Q: How does an antibody grip strands and loops made largely of small or polar residues, with few big hydrophobic side chains to bury? That is the problem at this site on a carboxypeptidase regulatory-like domain-containing protein from Escherichia coli.

Target: MSVVVSGTLKTPDGAVVSGAHITLTALTVSPDALSGTSASAVTTASGYYGMTMEPGEYAVSVSVKGKNSVYGRIRIEGTESSVTLNMLLRRSLVEVSIP

Starting antibody Fv: VH: EVKLHQSGAELVNPGASVKISCKAPGYNYDDNNIEWVKQRPGHGLEWIGEIHLGTGKTNYNEKFKDKATFTADTSSNTAYMQLSSLTSDDSAVYYCAKGSFQYWGQGTTVTVSS VL: DIELTQSPSSMYASLGERVTITCKASQDIYGVINWFQQKPGKSPKTLIYHSAILADGVPSRFSGSGSGQDYSLIISSLEFEDMGIYYCLQTYDYPLTFGGGTKLELK

Predicted starting complex, target first:
Amino acid sequence: MSVVVSGTLKTPDGAVVSGAHITLTALTVSPDALSGTSASAVTTASGYYGMTMEPGEYAVSVSVKGKNSVYGRIRIEGTESSVTLNMLLRRSLVEVSIP
Amino acid sequence: EVKLHQSGAELVNPGASVKISCKAPGYNYDDNNIEWVKQRPGHGLEWIGEIHLGTGKTNYNEKFKDKATFTADTSSNTAYMQLSSLTSDDSAVYYCAKGSFQYWGQGTTVTVSS
Amino acid sequence: DIELTQSPSSMYASLGERVTITCKASQDIYGVINWFQQKPGKSPKTLIYHSAILADGVPSRFSGSGSGQDYSLIISSLEFEDMGIYYCLQTYDYPLTFGGGTKLELK
């Protein structure tokens, strides 16, 4: 049920982002999501992050040296074996499309 | 069961150089840096540095800057560490690791003869 | 450099006992710590990464906890195969640094 979200945080030009505080804030409340209302991780010196998440929808924010940015929304199904934040963000962009 | 494969043990003379290889299976790792670690009896584990397999970018522990040189062959997912000007202090087991230290090689013993 | 101080440096414990090994950092490392087990003649094996995430194939009796400067590896019920040396590693800032190790022996 819980999912490990891990990967390397990079700028658009490919530079790693170390010491970044990644926060996933639950957008909907459910019995499973209550224990993971907000979860965070800090990237390693090489920009690596890892966190264990319950299924749900989350807002993604990143703080680097006190500057916050909202990166978007993600949905975690609970069936993923291992997934990066970028994969989850790309998936959400497709979901937002209106036919 | 991801395993890194390192080249075999080396017995070398003082003042020589040795080159150790570390091959990673071709998977999409979360962290593509290869980390190099030294272990001597009684000295624990020391981080030597790292090289990114994709970009070739290196980061060295200042203690090893004049001792170790990293290279990489991205087509074979193989990293190399050359140790130069060997002395008895360089006799150790050397490990590589990948995926933010999630996966380790089997170790390469380097013995510098007197 | 960030210094990691492991305690104890060595210990004896009985089968089934709860074992706690600690790692204290010289500054806040924000949970950016790994734990490894090393048996004689073998390479290190990753147990825990990012403070509390259990590595694939590691028994659930292993867990990690902590925040700030203080981190622990916990073995809930010691088994025979758990003998070895345990290391912590911070990967928050360069140079990456290991703790001095904790040798765990069965009594």
């Amino acid at each position: 049920m819980s999912v490990v979200v891990s990967g390397t945080l990079k700028t658009p030009d490919g530079a790693v982002v170390s010491g970044a505080h990644i926060t996933l804030t639950a957008l909907t409340v459910s019995p499973d999501a209550l224990s993971g209302t907000s979860a965070s991780a800090v990237t390693t010196a090489s920009g690596y992050y890892g966190m264990t998440m319950e299924p749900g929808e989350y807002a993604v924010s990143v703080s680097v040296k006190g500057k916050n940015s909202v990166y978007g929304r993600i949905r975690i199904e609970g069936t993923e074996s291992s997934v990066t934040l970028n994969m989850l963000l790309r998936r959400s962009l497709v979901e937002v499309s209106i036919p | 069961e991801v395993k890194l494969h390192q080249s075999g043990a080396e017995l070398v003379n003082p003042g020589a150089s040795v080159k150790i290889s570390c091959k990673a299976p071709g998977y999409n790792y979360d962290d593509n840096n290869i980390e190099w670690v030294k272990q001597r009896p009684g000295h624990g584990l020391e981080w030597i540095g790292e090289i990114h397999l994709g970009t070739g970018k290196t980061n060295y522990n200042e203690k090893f800057k004049d001792k170790a040189t990293f290279t990489a062959d991205t087509s074979s997912n193989t990293a190399y560490m050359q140790l130069s000007s060997l002395t008895s202090d360089d006799s150790a087991v050397y490990y590589c690791a990948k995926g933010s230290f999630q996966y380790w090689g089997q170790g390469t013993t380097v013995t510098v003869s007197s | 450099d960030i210094e990691l101080t492991q305690s104890p440096s060595s210990m004896y414990a009985s089968l089934g006992e709860r074992v706690t090994i600690t790692c204290k950092a010289s500054q806040d490392i924000y949970g950016v710590i790994n734990w490894f087990q090393q048996k004689p003649g073998k390479s290190p094996k990753t147990l825990i990464y990012h403070s509390a995430i259990l590595a694939d194939g590691v028994p659930s009796r292993f867990s990690g906890s902590g925040s700030g400067q203080d981190y622990s590896l916990i073995i809930s019920s010691l088994e025979f195969e758990d003998m070895g040396i345990y290391y912590c590693l911070q990967t928050y800032d360069y140079p990456l640094t290991f703790g001095g190790g904790t040798k765990l022996e069965l009594k």

A: It has to combine close packing with well-placed hydrogen bonds. Initially, the heavy chain meets the target around S6 to T8, S46 and Y48, while the light chain covers V42 to A45 and Y48 to M51. Numbering is sequential along each chain. All structures and outcomes here are computed, with each verdict coming from a predicted interface score and no experiment.

Q: What does heavy D30->R / light Y94->F / light L96->F do?

A: This variant ranks far lower than the start. Heavy D30, in CDR-H1, originally hydrogen bonds to target S6 and T8 and lies against G7 and Y48. In CDR-L3, light Y94 rests on target A45, which light L96 grazes. The variant has no reliable pose, so the charge reversal cannot be separated from the other mutations.

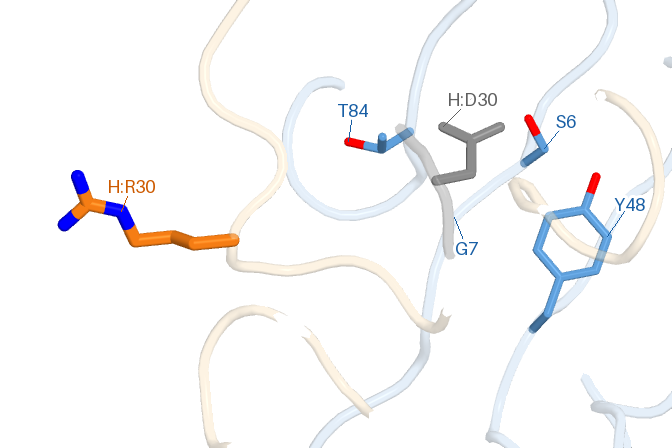
Heavy D30->R, overlaid on the earlier design's pose near target S6, G7, Y48 and T84, with the old side chain gray, the new one orange and target residues blue. Each close-up shows one of several predicted models, with close polar atoms joined by dashes; some don't hold up in repeat predictions, and the text doesn't count them.

Q: And heavy D31->E?

A: The score is essentially unchanged. The CDR-H1 aspartate hydrogen bonds to target S46, whereas the longer glutamate only brushes T8, S46 and Y48. That bond appears dispensable.

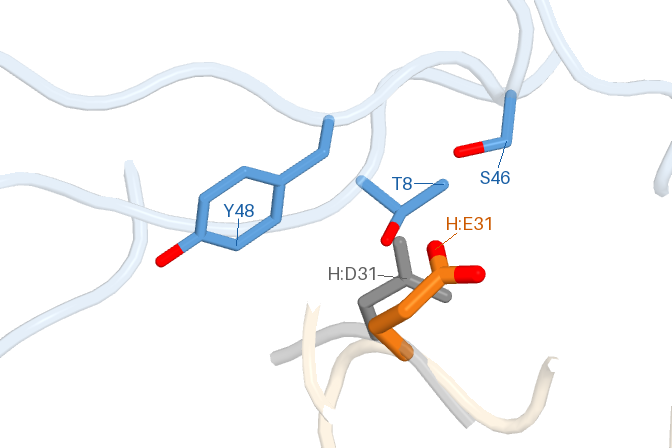
Heavy D31->E with target T8, S46 and Y48.

Q: How does heavy N33->H / light G31->N / light I33->L fare?

A: It is far inferior by the score. Heavy N33 in CDR-H1 lightly touches target S46, and the two CDR-L1 residues make no consistent target contact. No dependable pose emerges afterwards. Altered loop shapes could be responsible, but the contacts do not settle it.

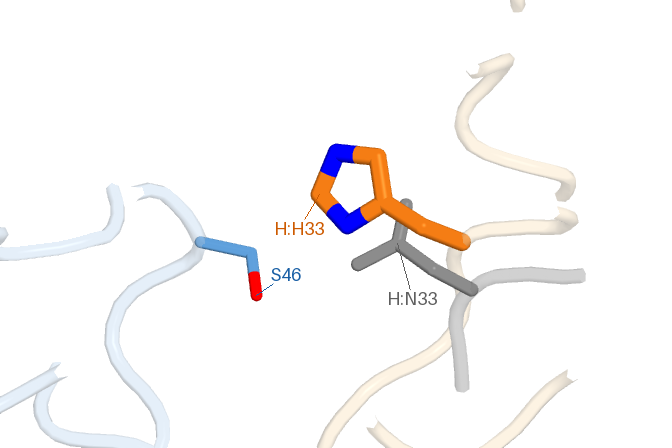
Heavy N33->H with target S46.

Q: What about light Y49->M, in the framework?

A: It ranks about level. The tyrosine only skims target V4 and Y48, and methionine still skims Y48, so the ring seems to contribute little.

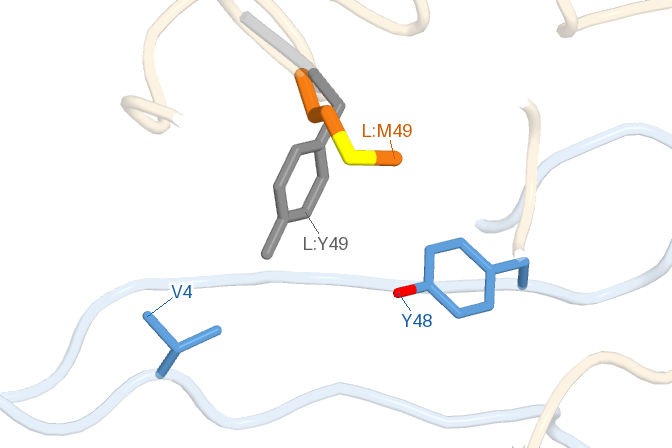
Light Y49->M with target V4 and Y48.

Q: What comes of heavy D31->Q / heavy S100->E / light D93->S?

A: Together they make no appreciable difference. Heavy Q31 trades the bond to target S46 for packing against Y48. Heavy E100, in CDR-H3, leans on Y48 as serine did, and light 93 in CDR-L3 stays marginal to target A45.

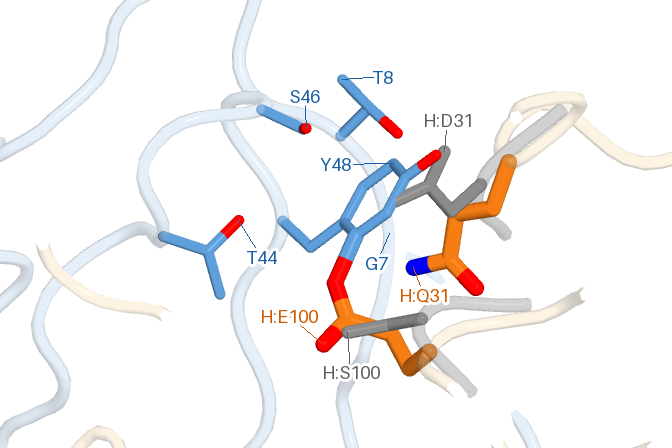
Heavy D31->Q / heavy S100->E with target G7, T8, T44, S46 and Y48.

Q: And light Y49->Q?

A: It is expected to be neutral. Like methionine, glutamine loses the faint touch on target V4 and keeps the one on Y48. This peripheral position tolerates both polar and nonpolar replacements.

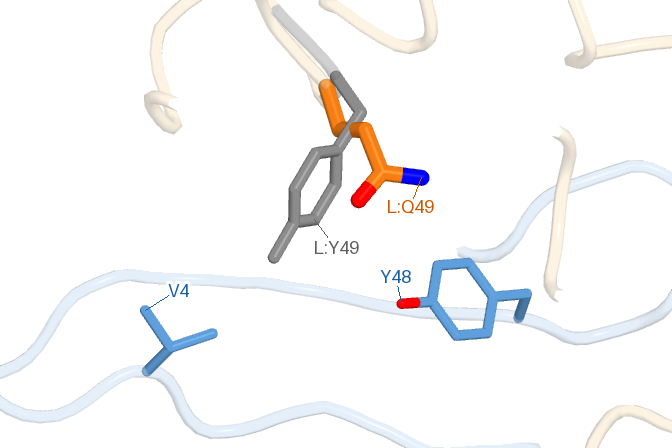
Light Y49->Q with target V4 and Y48.

Q: What does light I53->R do?

A: It ranks lower. In CDR-L2, isoleucine sits against target G50 and M51. Arginine leaves them for V4, and light Y92 picks up target G19. A compact hydrophobic side chain probably suits the surface beside a glycine better than a long, charged one.

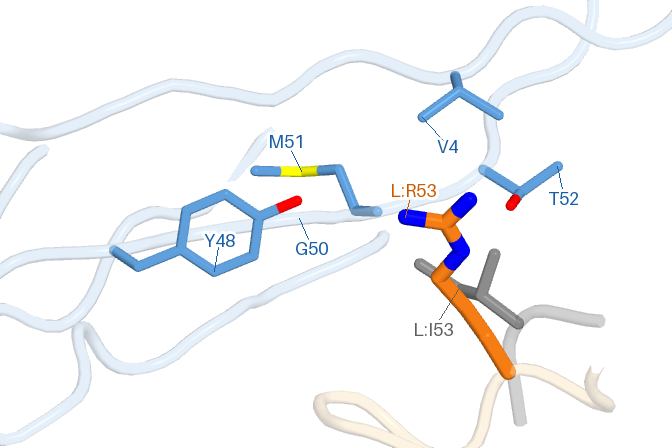
Light I53->R with target V4, Y48, G50, M51 and T52.

Q: How about light Y94->N?

A: That is expected to hurt badly. The tyrosine covers target A45, and with asparagine the complex has no trustworthy pose. As this mutation stands alone, it suggests that a small amide cannot replace the ring's broad surface.

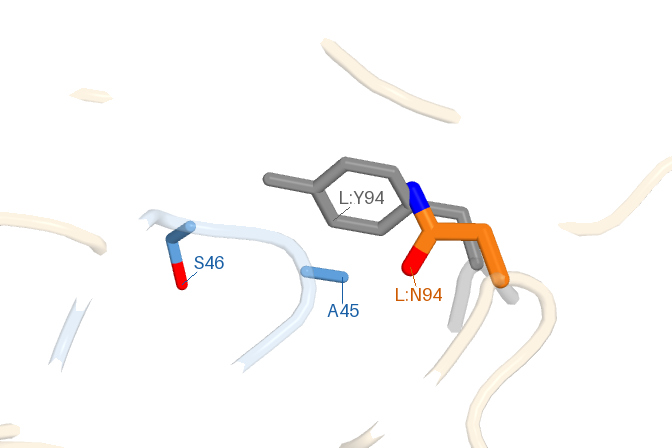
Light Y94->N with target A45 and S46.

Q: And heavy S100->H?

A: It is superior by the score and becomes the working design. Both serine and histidine pack against target Y48. An imidazole may offer that aromatic ring more surface, though no new contact partner accounts for the gain.

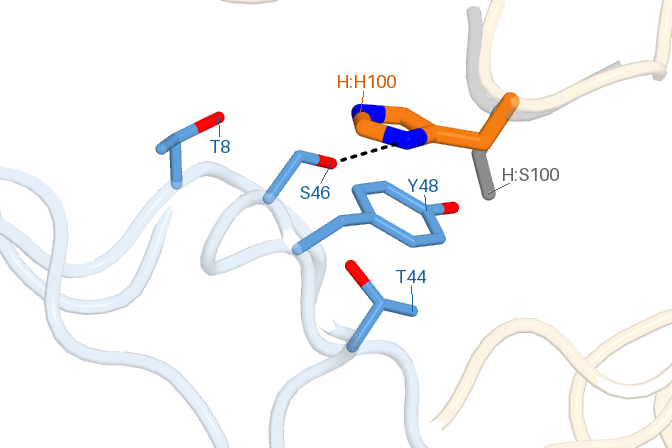
Heavy S100->H with target T8, T44, S46 and Y48.

Q: What happens with light V32->A / light T91->G / light Y94->L?

A: The variant ranks far below the working design. Light V32 in CDR-L1 had packed against target V42 and T44. Light T91 in CDR-L3 had met T44 and bonded backbone to backbone with A45, which light Y94 covered. All three side chains shrink, and no convincing pose remains. Lost packing is plausible, but no single mutation can be blamed.

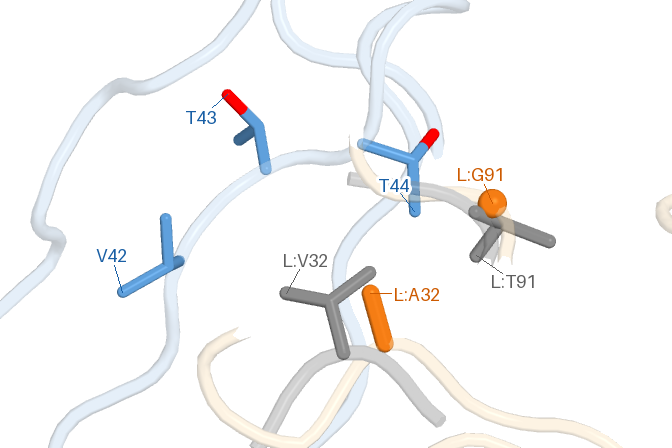
Light T91->G / light V32->A with target V42, T43 and T44.

Q: What about heavy H52->F / heavy H100->D / light A55->K?

A: This set ranks higher and is carried forward. In CDR-H2, heavy H52 had no stable contact, while phenylalanine reaches target V16 and S46. Heavy D100 stays against target Y48, and light 55 in CDR-L2 has no lasting contact either way. Hydrogen bonds also appear from heavy E50 to target S46 and from light Y94 to the target A45 backbone. Nonpolar burial against valine is a reasonable explanation, though the credit belongs to the set.

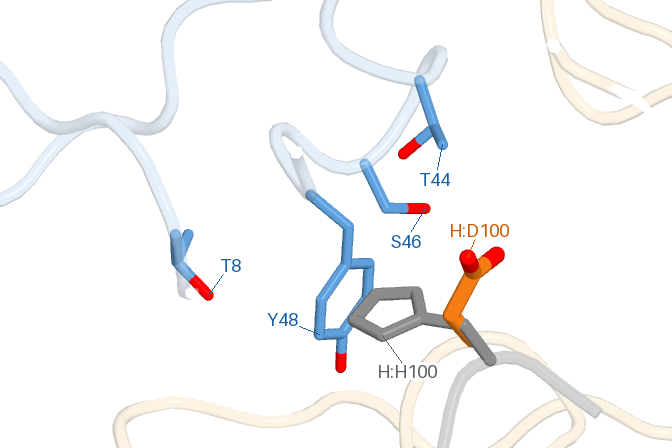
Heavy H100->D with target T8, T44, S46 and Y48.

Q: And light V32->E / light D93->E / light Y94->F?

A: It is inferior by the score. Light E32 keeps target T44 but loses V42, and light E93 remains marginal to A45. Light F94 still covers target A45 but lacks the hydroxyl that bonded to its backbone. Heavy F52 also loses target S46. Either the missing hydroxyl or a charge near a nonpolar patch could matter.

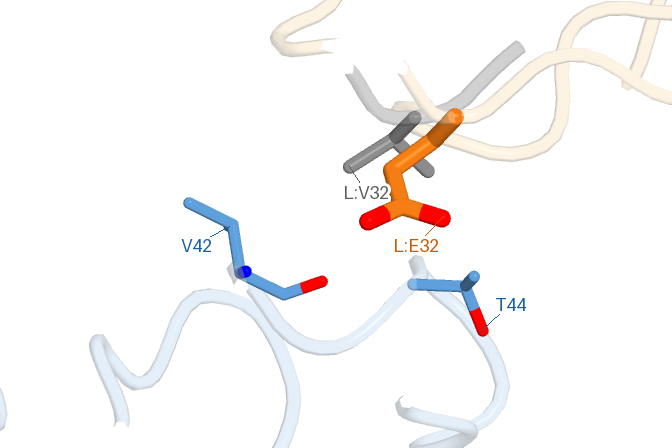
Light V32->E with target V42 and T44.

Q: How does heavy N33->K do?

A: It ranks much lower. In the working design, this asparagine hydrogen bonds to both target S46 and Y48. Lysine bonds and packs with S46 but loses the Y48 bond. Heavy F52 also leaves target V16 and S46, and light Y94 loses its bond to target A45. The longer, charged side chain seems to unsettle its neighbours.

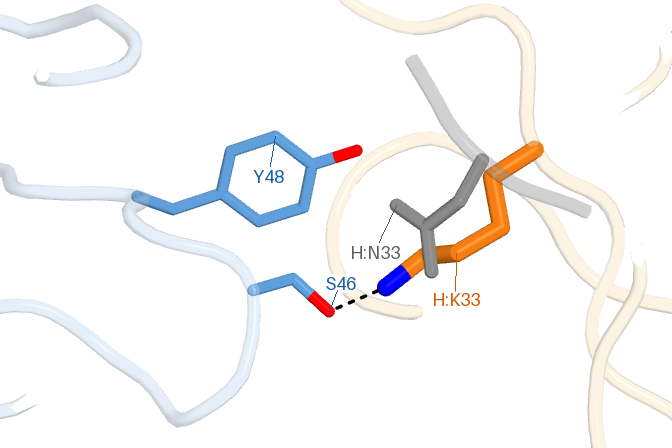
Heavy N33->K with target S46 and Y48.

Q: What does heavy N32->D / light V32->A / light L96->N give?

A: It is expected to help, and becomes the working design. Heavy N32 in CDR-H1 only grazed target Y48, whereas aspartate forms a salt bridge with K10. Heavy Y29 gains packing and a backbone hydrogen bond with that lysine, and heavy D30 gains a backbone bond to target T8. Light A32 gives up the packing on target V42 and T44, just brushing T44, and light N96 loses a faint touch on A45. The new contacts around the lysine may outweigh those losses, but no mutation is isolated.

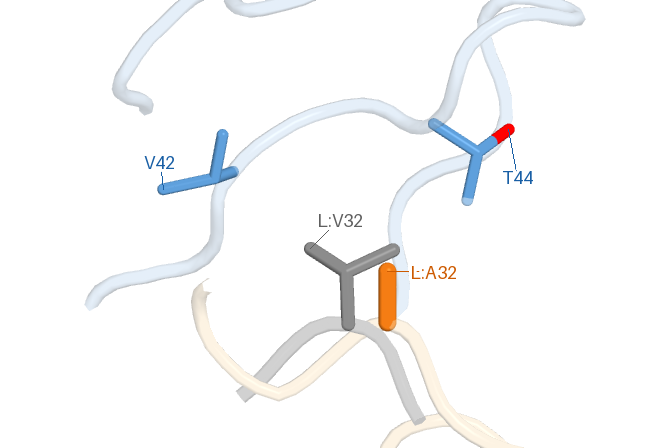
Light V32->A with target V42 and T44.

Q: And heavy G99->A / light A32->S / light Y92->W?

A: That ranks lower. Heavy 99 in CDR-H3 stays marginal to target Y48, and light S32 merely brushes V42 and T44. Light W92 in CDR-L3 keeps tyrosine's contacts with target V42 and A45 and adds G19. Heavy D30 gains bonds to target T8 and T84, and heavy Q102 to Y48. However, heavy D31 and N33 lose their bonds to target Y48, and D31 its packing there. The additions apparently fail to compensate.

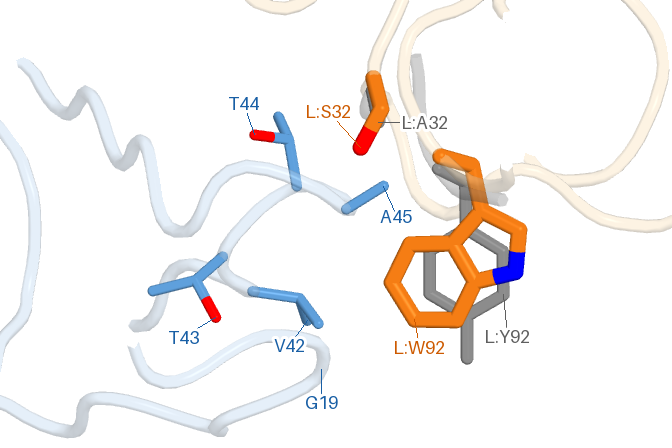
Light Y92->W / light A32->S with target G19, V42, T43, T44 and A45.

Q: Which design is best overall?

A: The one carrying heavy N32->D / heavy H52->F / heavy S100->D / light V32->A / light A55->K / light L96->N. It ranks far above the start, and its interface is confidently predicted.

Final design: VH: EVKLHQSGAELVNPGASVKISCKAPGYNYDDDNIEWVKQRPGHGLEWIGEIFLGTGKTNYNEKFKDKATFTADTSSNTAYMQLSSLTSDDSAVYYCAKGDFQYWGQGTTVTVSS VL: DIELTQSPSSMYASLGERVTITCKASQDIYGAINWFQQKPGKSPKTLIYHSAILKDGVPSRFSGSGSGQDYSLIISSLEFEDMGIYYCLQTYDYPNTFGGGTKLELK

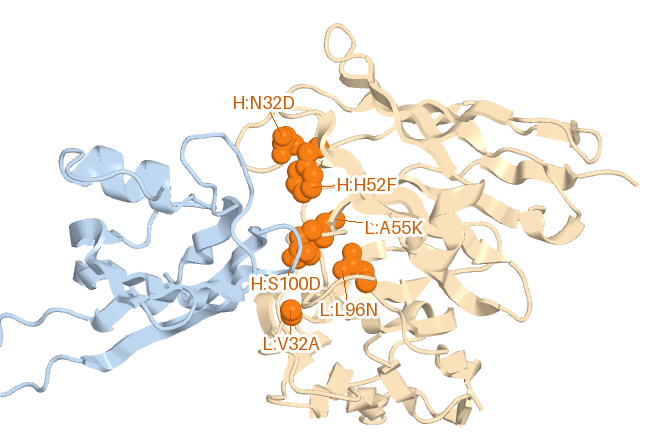
The whole final complex, with the target pale blue, the binder pale orange and side chains that differ from the start as orange spheres.

Q: What does this target want from a binder?

A: The predictions favor surrounding target Y48 with heavy D31, N33 and D100 and light H50, with a short amide at heavy 33. They favor tyrosine at light 94, offering a ring and a hydroxyl to target A45, alongside backbone bonds from light T91 and Y92. Hydrophobic packing comes from light I53 on target G50 and M51, and light Y30 on target H21 and V42. An acid at heavy 32 facing target K10 and a phenylalanine at heavy 52 facing target V16 also look favorable, though each arrives with other mutations.

Light 49 is tolerant, as is heavy 31 in the starting design. The predictions argue against lysine at heavy 33, arginine at light 53 and asparagine at light 94, and every variant that replaces light Y94 ranks lower.